Student: The target is a TonB C-terminal domain-containing protein: MRPHPLRRSHLLWTSSLLACAVLLGCSPSPRAPAPPPASLPAPTAPEARPVDPGVPVPVDARARSWDDYRLRAARRIVAANAGGIYLDTPPDVLLAIPVLAIDLNADGSVRRIEVLRYPGQARETTQVAIEAVRRAAPFGSVAHLPRPWRITETFLFRDDRRFKPRTLD

The starting design is a 74-residue minibinder: MLVLSAELFEAFARQFGNDPENRERPDVPFVVNRLSDGRYEVEFQFSPNMSEEERSLAEWVKERYERAAERERQ

Predicted complex (target, then binder):
């Protein structure tokens, strides 16, 4: 029997950007007519309405805090990625837990995604997480929140490669 | 202090072992001792310099593996 000692792990805190090349659809689809304008200019009515069962409510357009913003962003990620998520309690032993930092423009669009933690296995889950964030963007304005305009999310991947944002656990 | 079977320690190490290509990641610092019975003792190094996010993740991971180890002992 040969032990594989995992000797001391040294902590290295130097920041380094690992840029994932995300090919966001440059569709070379030269069909002549311009498609209709971007789909949702704000509803043309003066009041934008959130979907609500049976009772109209005023739109609360802005998150009240970074904690509130993170919750809203995690919910957007789940909503935008229905085929790739799970809602159950995460298992105790997970396949992968990549961590992303998402730098935001004032309007809540993604300025940059930084990988803060790669998993030790199933490294493709990092790219799945990056694409899930891009699908969910934009996340709503951050102009009213203190700088830096940045959120962090941990993605809890099961063996079936579905994820749940840790913020919702 | 976690005490993990060899099987659980291998799962832990695959997930949290150092990746030499990761340099700006929140790491979960730990020390490992192999016990004479083949189990592994994992001690998380919670320092006062640790960011809140790093501490929170490390504590969450530790709790999960504690539960997994407890289930093995049923």
């Amino acid at each position: 029997m040969r032990p594989h000692p995992l000797r001391r792990s040294h902590l290295l805190w130097t920041s380094s950007l690992l840029a994932c090349a995300v090919l966001l659809g440059c569709s070379p689809s030269p069909r002549a007519p311009a498609p209709p304008p971007a789909s949702l200019p704000a509803p043309t009515a003066p009041e934008a309405r959130p979907v609500d069962p049976g009772v109209p409510v005023p739109v609360d357009a802005r998150a009240r805090s970074w904690d509130d913003y993170r919750l809203r962003a995690a919910r957007r990620i789940v909503a935008a990625n229905a085929g790739g998520i799970y809602l159950d309690t995460p298992p105790d032993v997970l396949l992968a837990i990549p961590v992303l930092a998402i730098d935001l423009n004032a309007d809540g669009s993604v300025r940059r995604i930084e990988v803060l933690r790669y998993p030790g296995q199933a490294r493709e889950t990092t790219q799945v997480a990056i694409e899930a964030v891009r699908r969910a963007a934009p996340f709503g304005s951050v102009a009213h929140l203190p700088r830096p305009w940045r959120i962090t999310e941990t993605f809890l991947f099961r063996d079936d490669r579905r994820f749940k944002p840790r913020t919702l656990d | 202090m976690l005490v993990l079977s060899a099987e659980l320690f291998e799962a832990f190490a695959r997930q949290f072992g150092n990746d030499p290509e990761n340099r700006e990641r929140p790491d979960v610092p730990f020390v490992v001792n192999r016990l004479s019975d083949g189990r592994y003792e994992v001690e998380f190094q919670f320092s006062p310099n640790m960011s809140e996010e790093e501490r929170s993740l490390a504590e969450w991971v530790k709790e999960r593996y504690e539960r997994a180890a407890e289930r093995e002992r049923q």

How does it sit on the target?

Tutor: Every structure and effect here is computed, not measured, resting on a prediction model's assessment of the interface. In the binder's first helix, R14, Q15 and F16 lie against target A96, I97, R117, G120 and Q121. Binder D19 and E21 form salt bridges with target R123. In the binder's third helix, W60 rests against target L94, L156 and R166, while binder R64, R67 and R71 pair with target D92.

Student: Taking that as the parent, what does R14Y do in the first helix?

Tutor: The modelled interface deteriorates, so the parent stays. The arginine rests against target Q121, whereas the tyrosine candidate cannot be placed reliably, which leaves no new contacts to explain the result.

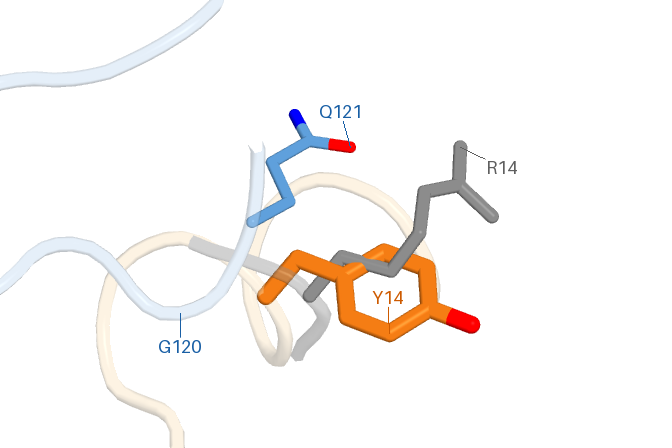
R14Y laid onto the parent's pose near target G120 and Q121, with the old side chain gray, the new one orange and target residues blue. Here and below, any dashes link polar atoms that lie close in one sampled model; the text goes by what most predictions agree on, which may be fewer bonds.

Student: What about Q15E, next door?

Tutor: The modelled interface improves, and this candidate becomes the parent. Glutamate keeps the glutamine's contacts with target A96, R117 and G120, adding a salt bridge to R117 and a hydrogen bond to the backbone of target I97. The pose shifts, and binder F16 leaves I97. A negative charge with the same reach probably suits a site offering both an arginine and a backbone amide.

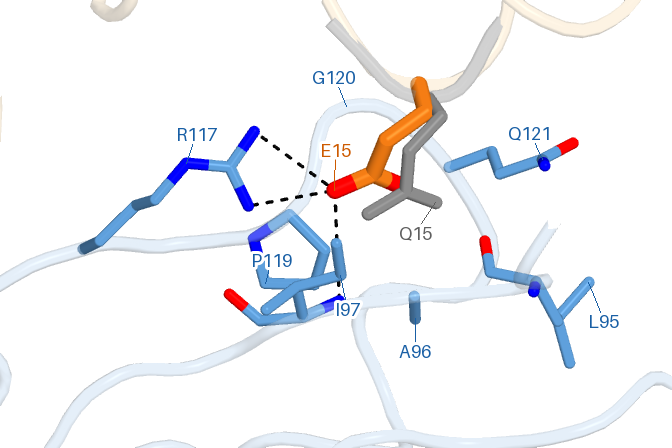
Q15E among target A96, I97, R117 and G120.

Student: And R14Q on this new parent?

Tutor: Here the modelled interface deteriorates sharply, and R14 is kept. The binder shifts, and where arginine lay against target Q121, glutamine only grazes target R8, G120 and Q121. The shorter polar side chain may offer too little surface to that loop.

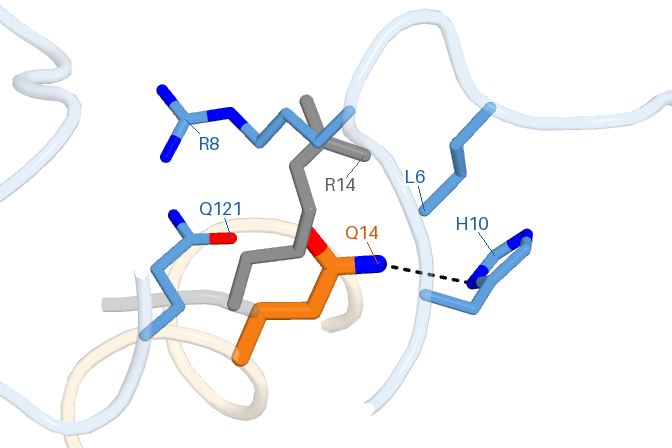
R14Q with target L6, R8, H10 and Q121.

Student: How does L8F/R14K/E53K fare?

Tutor: The modelled interface deteriorates greatly, so none of these is kept. In the parent, binder L8 brushes target V93, binder R14 meets target Q121, and E53 in the binder's third helix lies against target T152. The candidate has no dependable pose, and the blame cannot be divided among its mutations.

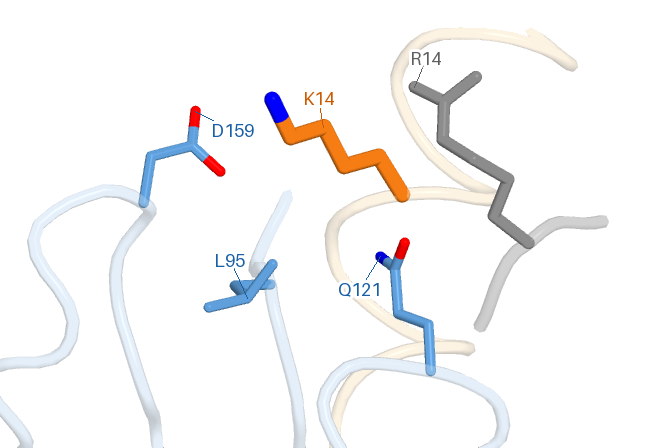
R14K laid onto the parent's pose, near target L95, Q121 and D159.

Student: What happens with F16Q, also in the first helix?

Tutor: It improves the modelled interface and is carried forward. Phenylalanine lay against target R117, while glutamine only skims R117 and target G120. As the pose shifts, binder D27 loses its contacts with R117, and binder E15 loses its backbone hydrogen bond to it. These losses do not explain the gain.

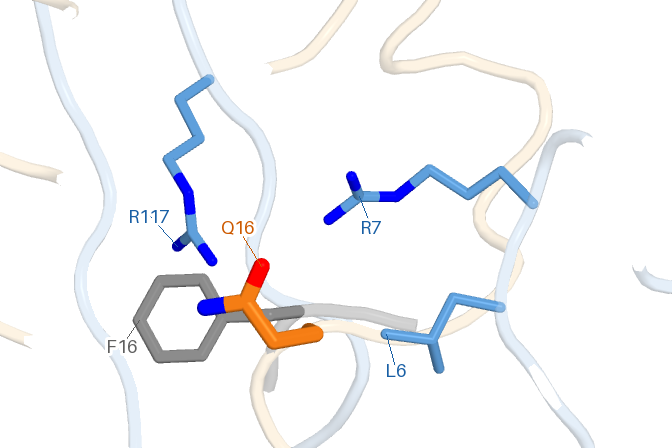
F16Q near target L6, R7 and R117, with the old binder laid onto the new pose.

Student: And N33R, in the binder's second strand?

Tutor: The modelled interface deteriorates markedly, and the parent stands. Neither side chain has a steady contact with the target, yet the pose moves. Some hydrogen bonds appear elsewhere, but binder E15 loses its packing with target A96 and its bond to target I97, and binder R14 loses its backbone bond to target Q121. The effect seems indirect.

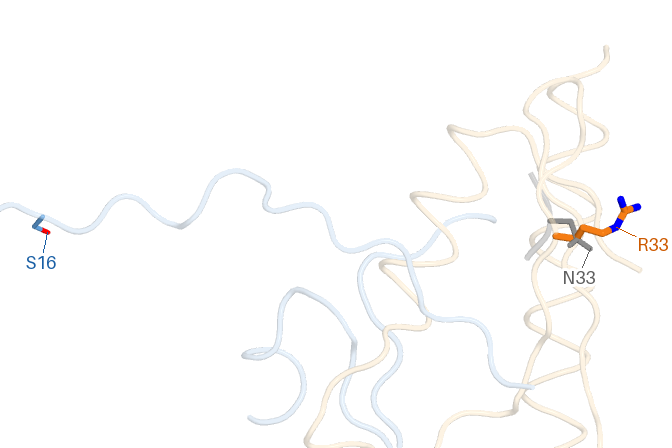
N33R with target S16.

Student: What does P26T/D27G do where the second helix runs into a loop?

Tutor: With this pair the modelled interface improves, giving a new parent. Proline has no steady target contact at this stage, whereas threonine makes a backbone hydrogen bond to target R117. Position 27 hardly meets the target before or after. Binder R25 gains a backbone bond with target Y118, and binder L57 settles against target R166, though binder S56 loses its backbone bond there. Removing proline and adding glycine may free the backbone to fit, but neither mutation is tested alone.

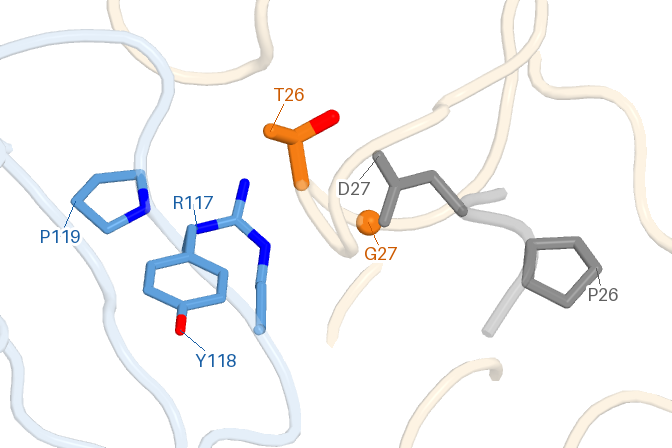
P26T/D27G near target R117, Y118 and P119, with the old binder laid onto the new pose.

Student: How about A6P/R14L, both in the first helix?

Tutor: The modelled interface is essentially unchanged, so the parent is retained. Position 6 makes no steady target contact either way. Leucine keeps both the backbone hydrogen bond and the packing that arginine has with target Q121, suggesting that an aliphatic surface can serve here without a positive charge.

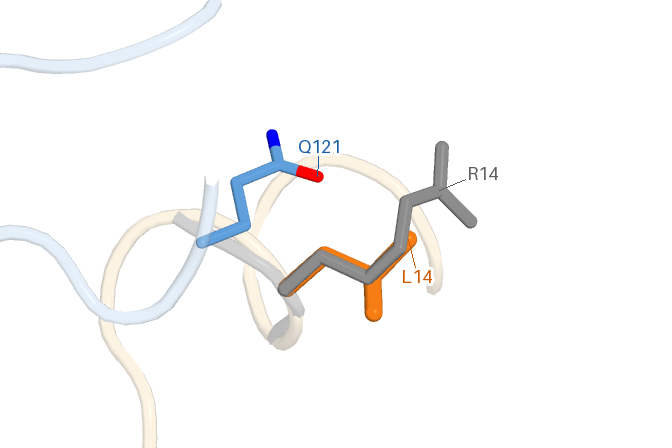
R14L beside target Q121.

Student: And the combination R14L/T26S?

Tutor: The modelled interface again holds about level, and the parent stays. Leucine keeps the backbone bond to target Q121, this time without the packing. Serine gives up threonine's bond to target R117, and binder L57 leaves target R166. The shifted pose apparently tolerates those losses.

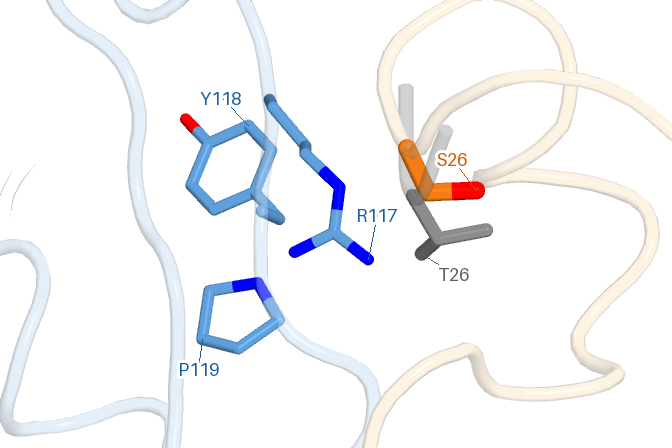
T26S near target R117, Y118 and P119.

Student: What comes of T26Y/V32A/N33R?

Tutor: The modelled interface improves, and all three mutations pass into the parent. Tyrosine bonds to the backbone of target L116, replacing threonine's bond to target R117. Binder E15 regains its backbone bond to R117 and binder D19 engages target Y118 and R123, while binder R25 loses its backbone bond to Y118. Binder positions 32 and 33 make no steady target contact. Tyrosine is a tempting explanation, but it is not isolated. Notice that N33R, harmful alone in an earlier parent, is accommodated in this company.

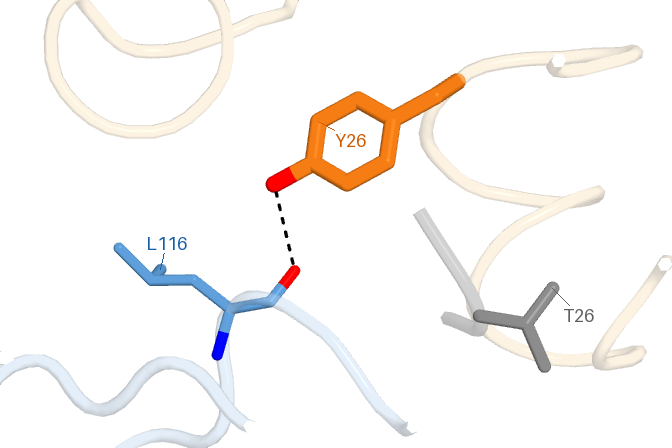
T26Y beside target L116, with the old binder laid onto the new pose.

Student: What does R14H do in that background?

Tutor: It makes the modelled interface deteriorate, so arginine remains. Histidine only brushes target G120 and Q121, without arginine's packing or backbone bond. Across the site, binder E53 loses its links to target T154 and R166. The ring may fit this loop less well than a flexible chain.

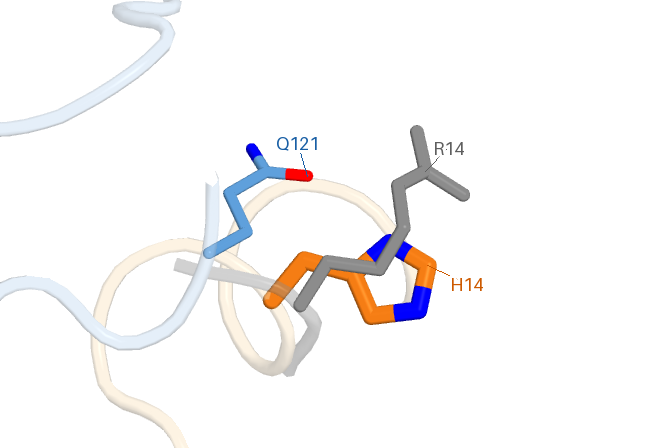
R14H beside target Q121.

Student: And R14G/E54I/R67K, spanning the first and third helices?

Tutor: The modelled interface deteriorates steeply, and the candidate is dropped. Glycine keeps the backbone bond to target Q121 but has no side chain to pack. Lysine scarcely reaches target D92, losing the salt bridge and packing of binder R67. Position 54 stays marginal, while binder D19 loses target Y118 and R123. Any of these changes could contribute.

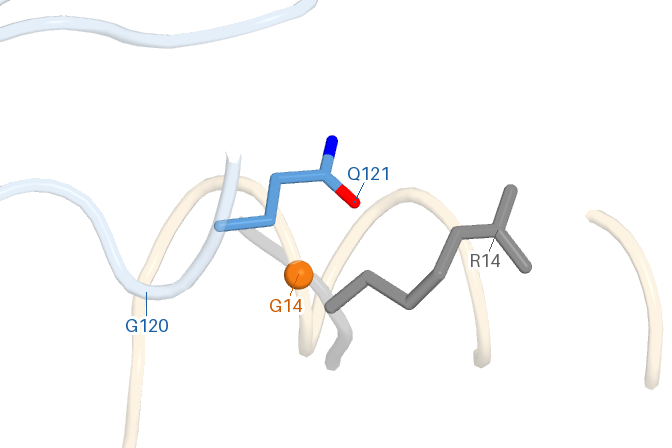
R14G near target G120 and Q121.

Student: E15D keeps the charge. How does it compare?

Tutor: The modelled interface deteriorates, so E15 is kept. Aspartate preserves the salt bridge with target R117, but loses the packing against target A96 and the hydrogen bond to the backbone of target I97. Being one carbon shorter, it probably cannot reach all of glutamate's partners at once.

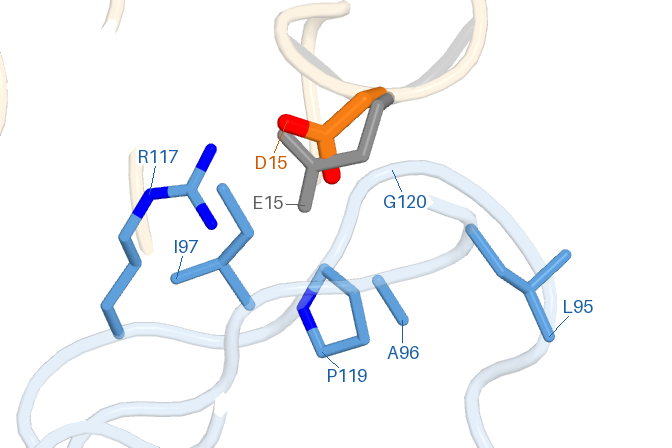
E15D among target A96, I97, R117 and G120, with the old binder laid onto the new pose.

Student: What about L57Q in the third helix?

Tutor: With glutamine the modelled interface deteriorates, and leucine stays. Leucine nestles against target I97, T154 and R166, while glutamine meets target V99 and T154. Binder E53 also loses its bonds to T154 and R166. A branched hydrophobic side chain seems better suited to lie between an isoleucine and an arginine's carbon chain.

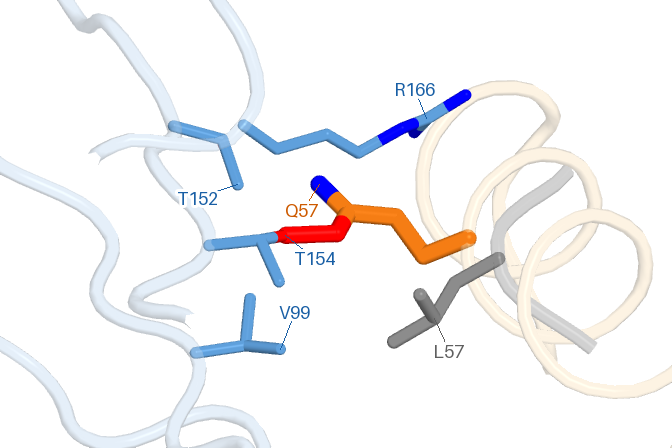
L57Q near target V99, T152, T154 and R166, with the old binder laid onto the new pose.

Student: How does E15Q/S51A/L57G turn out?

Tutor: The modelled interface deteriorates severely, leaving the parent in place. Glutamine at 15 loses the salt bridge with target R117 and bonds to the backbone of target L94 instead of I97. Glycine at 57 removes leucine's packing, and loop position 51 has no steady target contact. Binder E53 also ends up near target E153, a like charge. The losses at 15 and 57 agree with the single mutations there, though their shares are unknown.

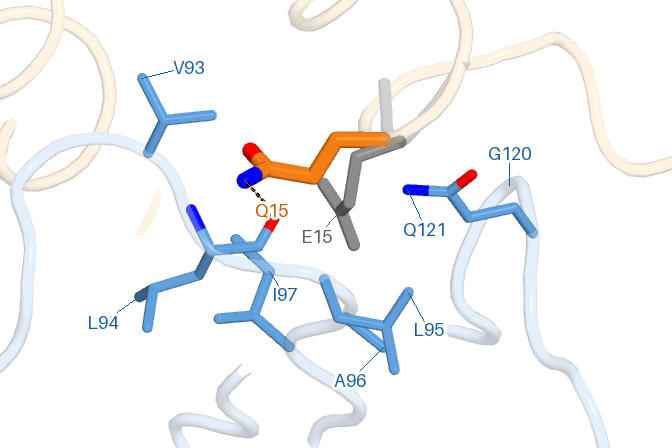
E15Q among target L94, A96, I97 and G120.

Student: What if the first helix takes Q16W?

Tutor: The modelled interface comes out much the same, and Q16 stays. Tryptophan lies against target R117, which glutamine only grazes. However, binder E21 loses its hydrogen bond to target Y118, and binder E53 its bonds to target T154 and R166. The local gain may be offset by those losses.

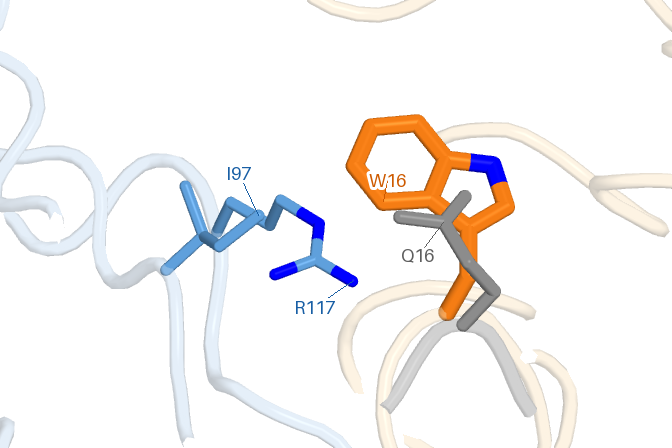
Q16W near target I97 and R117, with the old binder laid onto the new pose.

Student: And R25Y, in the second helix?

Tutor: The modelled interface deteriorates by a wide margin, so R25 is retained. Arginine forms a salt bridge with target E114, bonds to the backbone of target V115 and lies along target L116. Tyrosine holds no steady contact, and binder D19 loses target Y118 and R123 as the pose moves. This strand appears to suit a long, positive hydrogen-bond donor.

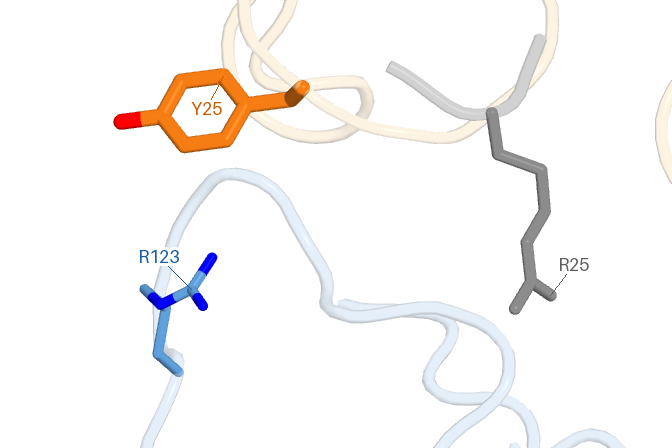
R25Y with target R123, with the old binder laid onto the new pose.

Student: Which candidate is best overall?

Tutor: The one carrying Q15E/F16Q/P26Y/D27G/V32A/N33R. Its modelled interface improves greatly on the start and is predicted with confidence, although real binding is unknown. Its sequence is: MLVLSAELFEAFAREQGNDPENRERYGVPFVARRLSDGRYEVEFQFSPNMSEEERSLAEWVKERYERAAERERQ

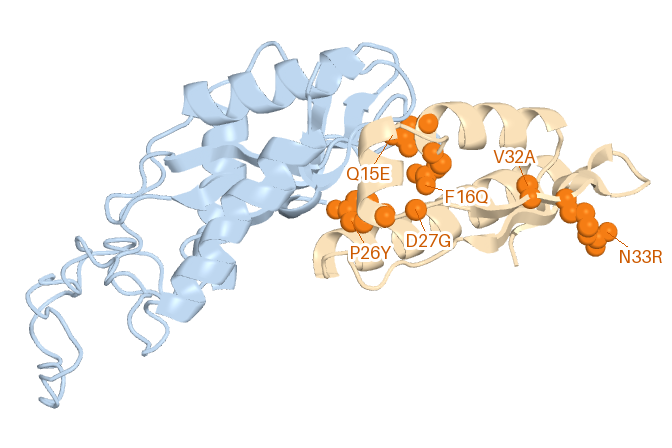
The whole final complex, with the target pale blue, the binder pale orange and side chains that differ from the start as orange spheres.

Student: So what does this target want from a binder?

Tutor: The predictions favor glutamate at binder position 15, with the charge for target R117 and the reach for the backbone of target I97. They favor arginine at 25, facing target E114, and hydrophobic leucine at 57, against target I97, T154 and R166. At 14 they favor arginine against target Q121, with leucine tolerated in the pairs tried. Binder Y26 and G27 belong to favorable combinations, while at 16 glutamine does better than phenylalanine and about as well as tryptophan.

Other positions are supported by their modelled contacts rather than by single mutations. Acidic binder D19 and E21 face target R123, and binder E53 pairs with target R70 and R166. Aromatic binder W60 covers target P90, L94 and L156, and basic binder R64, R67 and R71 surround target D92.

The predictions argue against shortening or neutralizing binder E15, putting tyrosine at 25 or glutamine at 57, and placing tyrosine, histidine or glutamine at 14. They also favor judging each mutation in its own background, since even a position with no steady target contact can move the whole pose.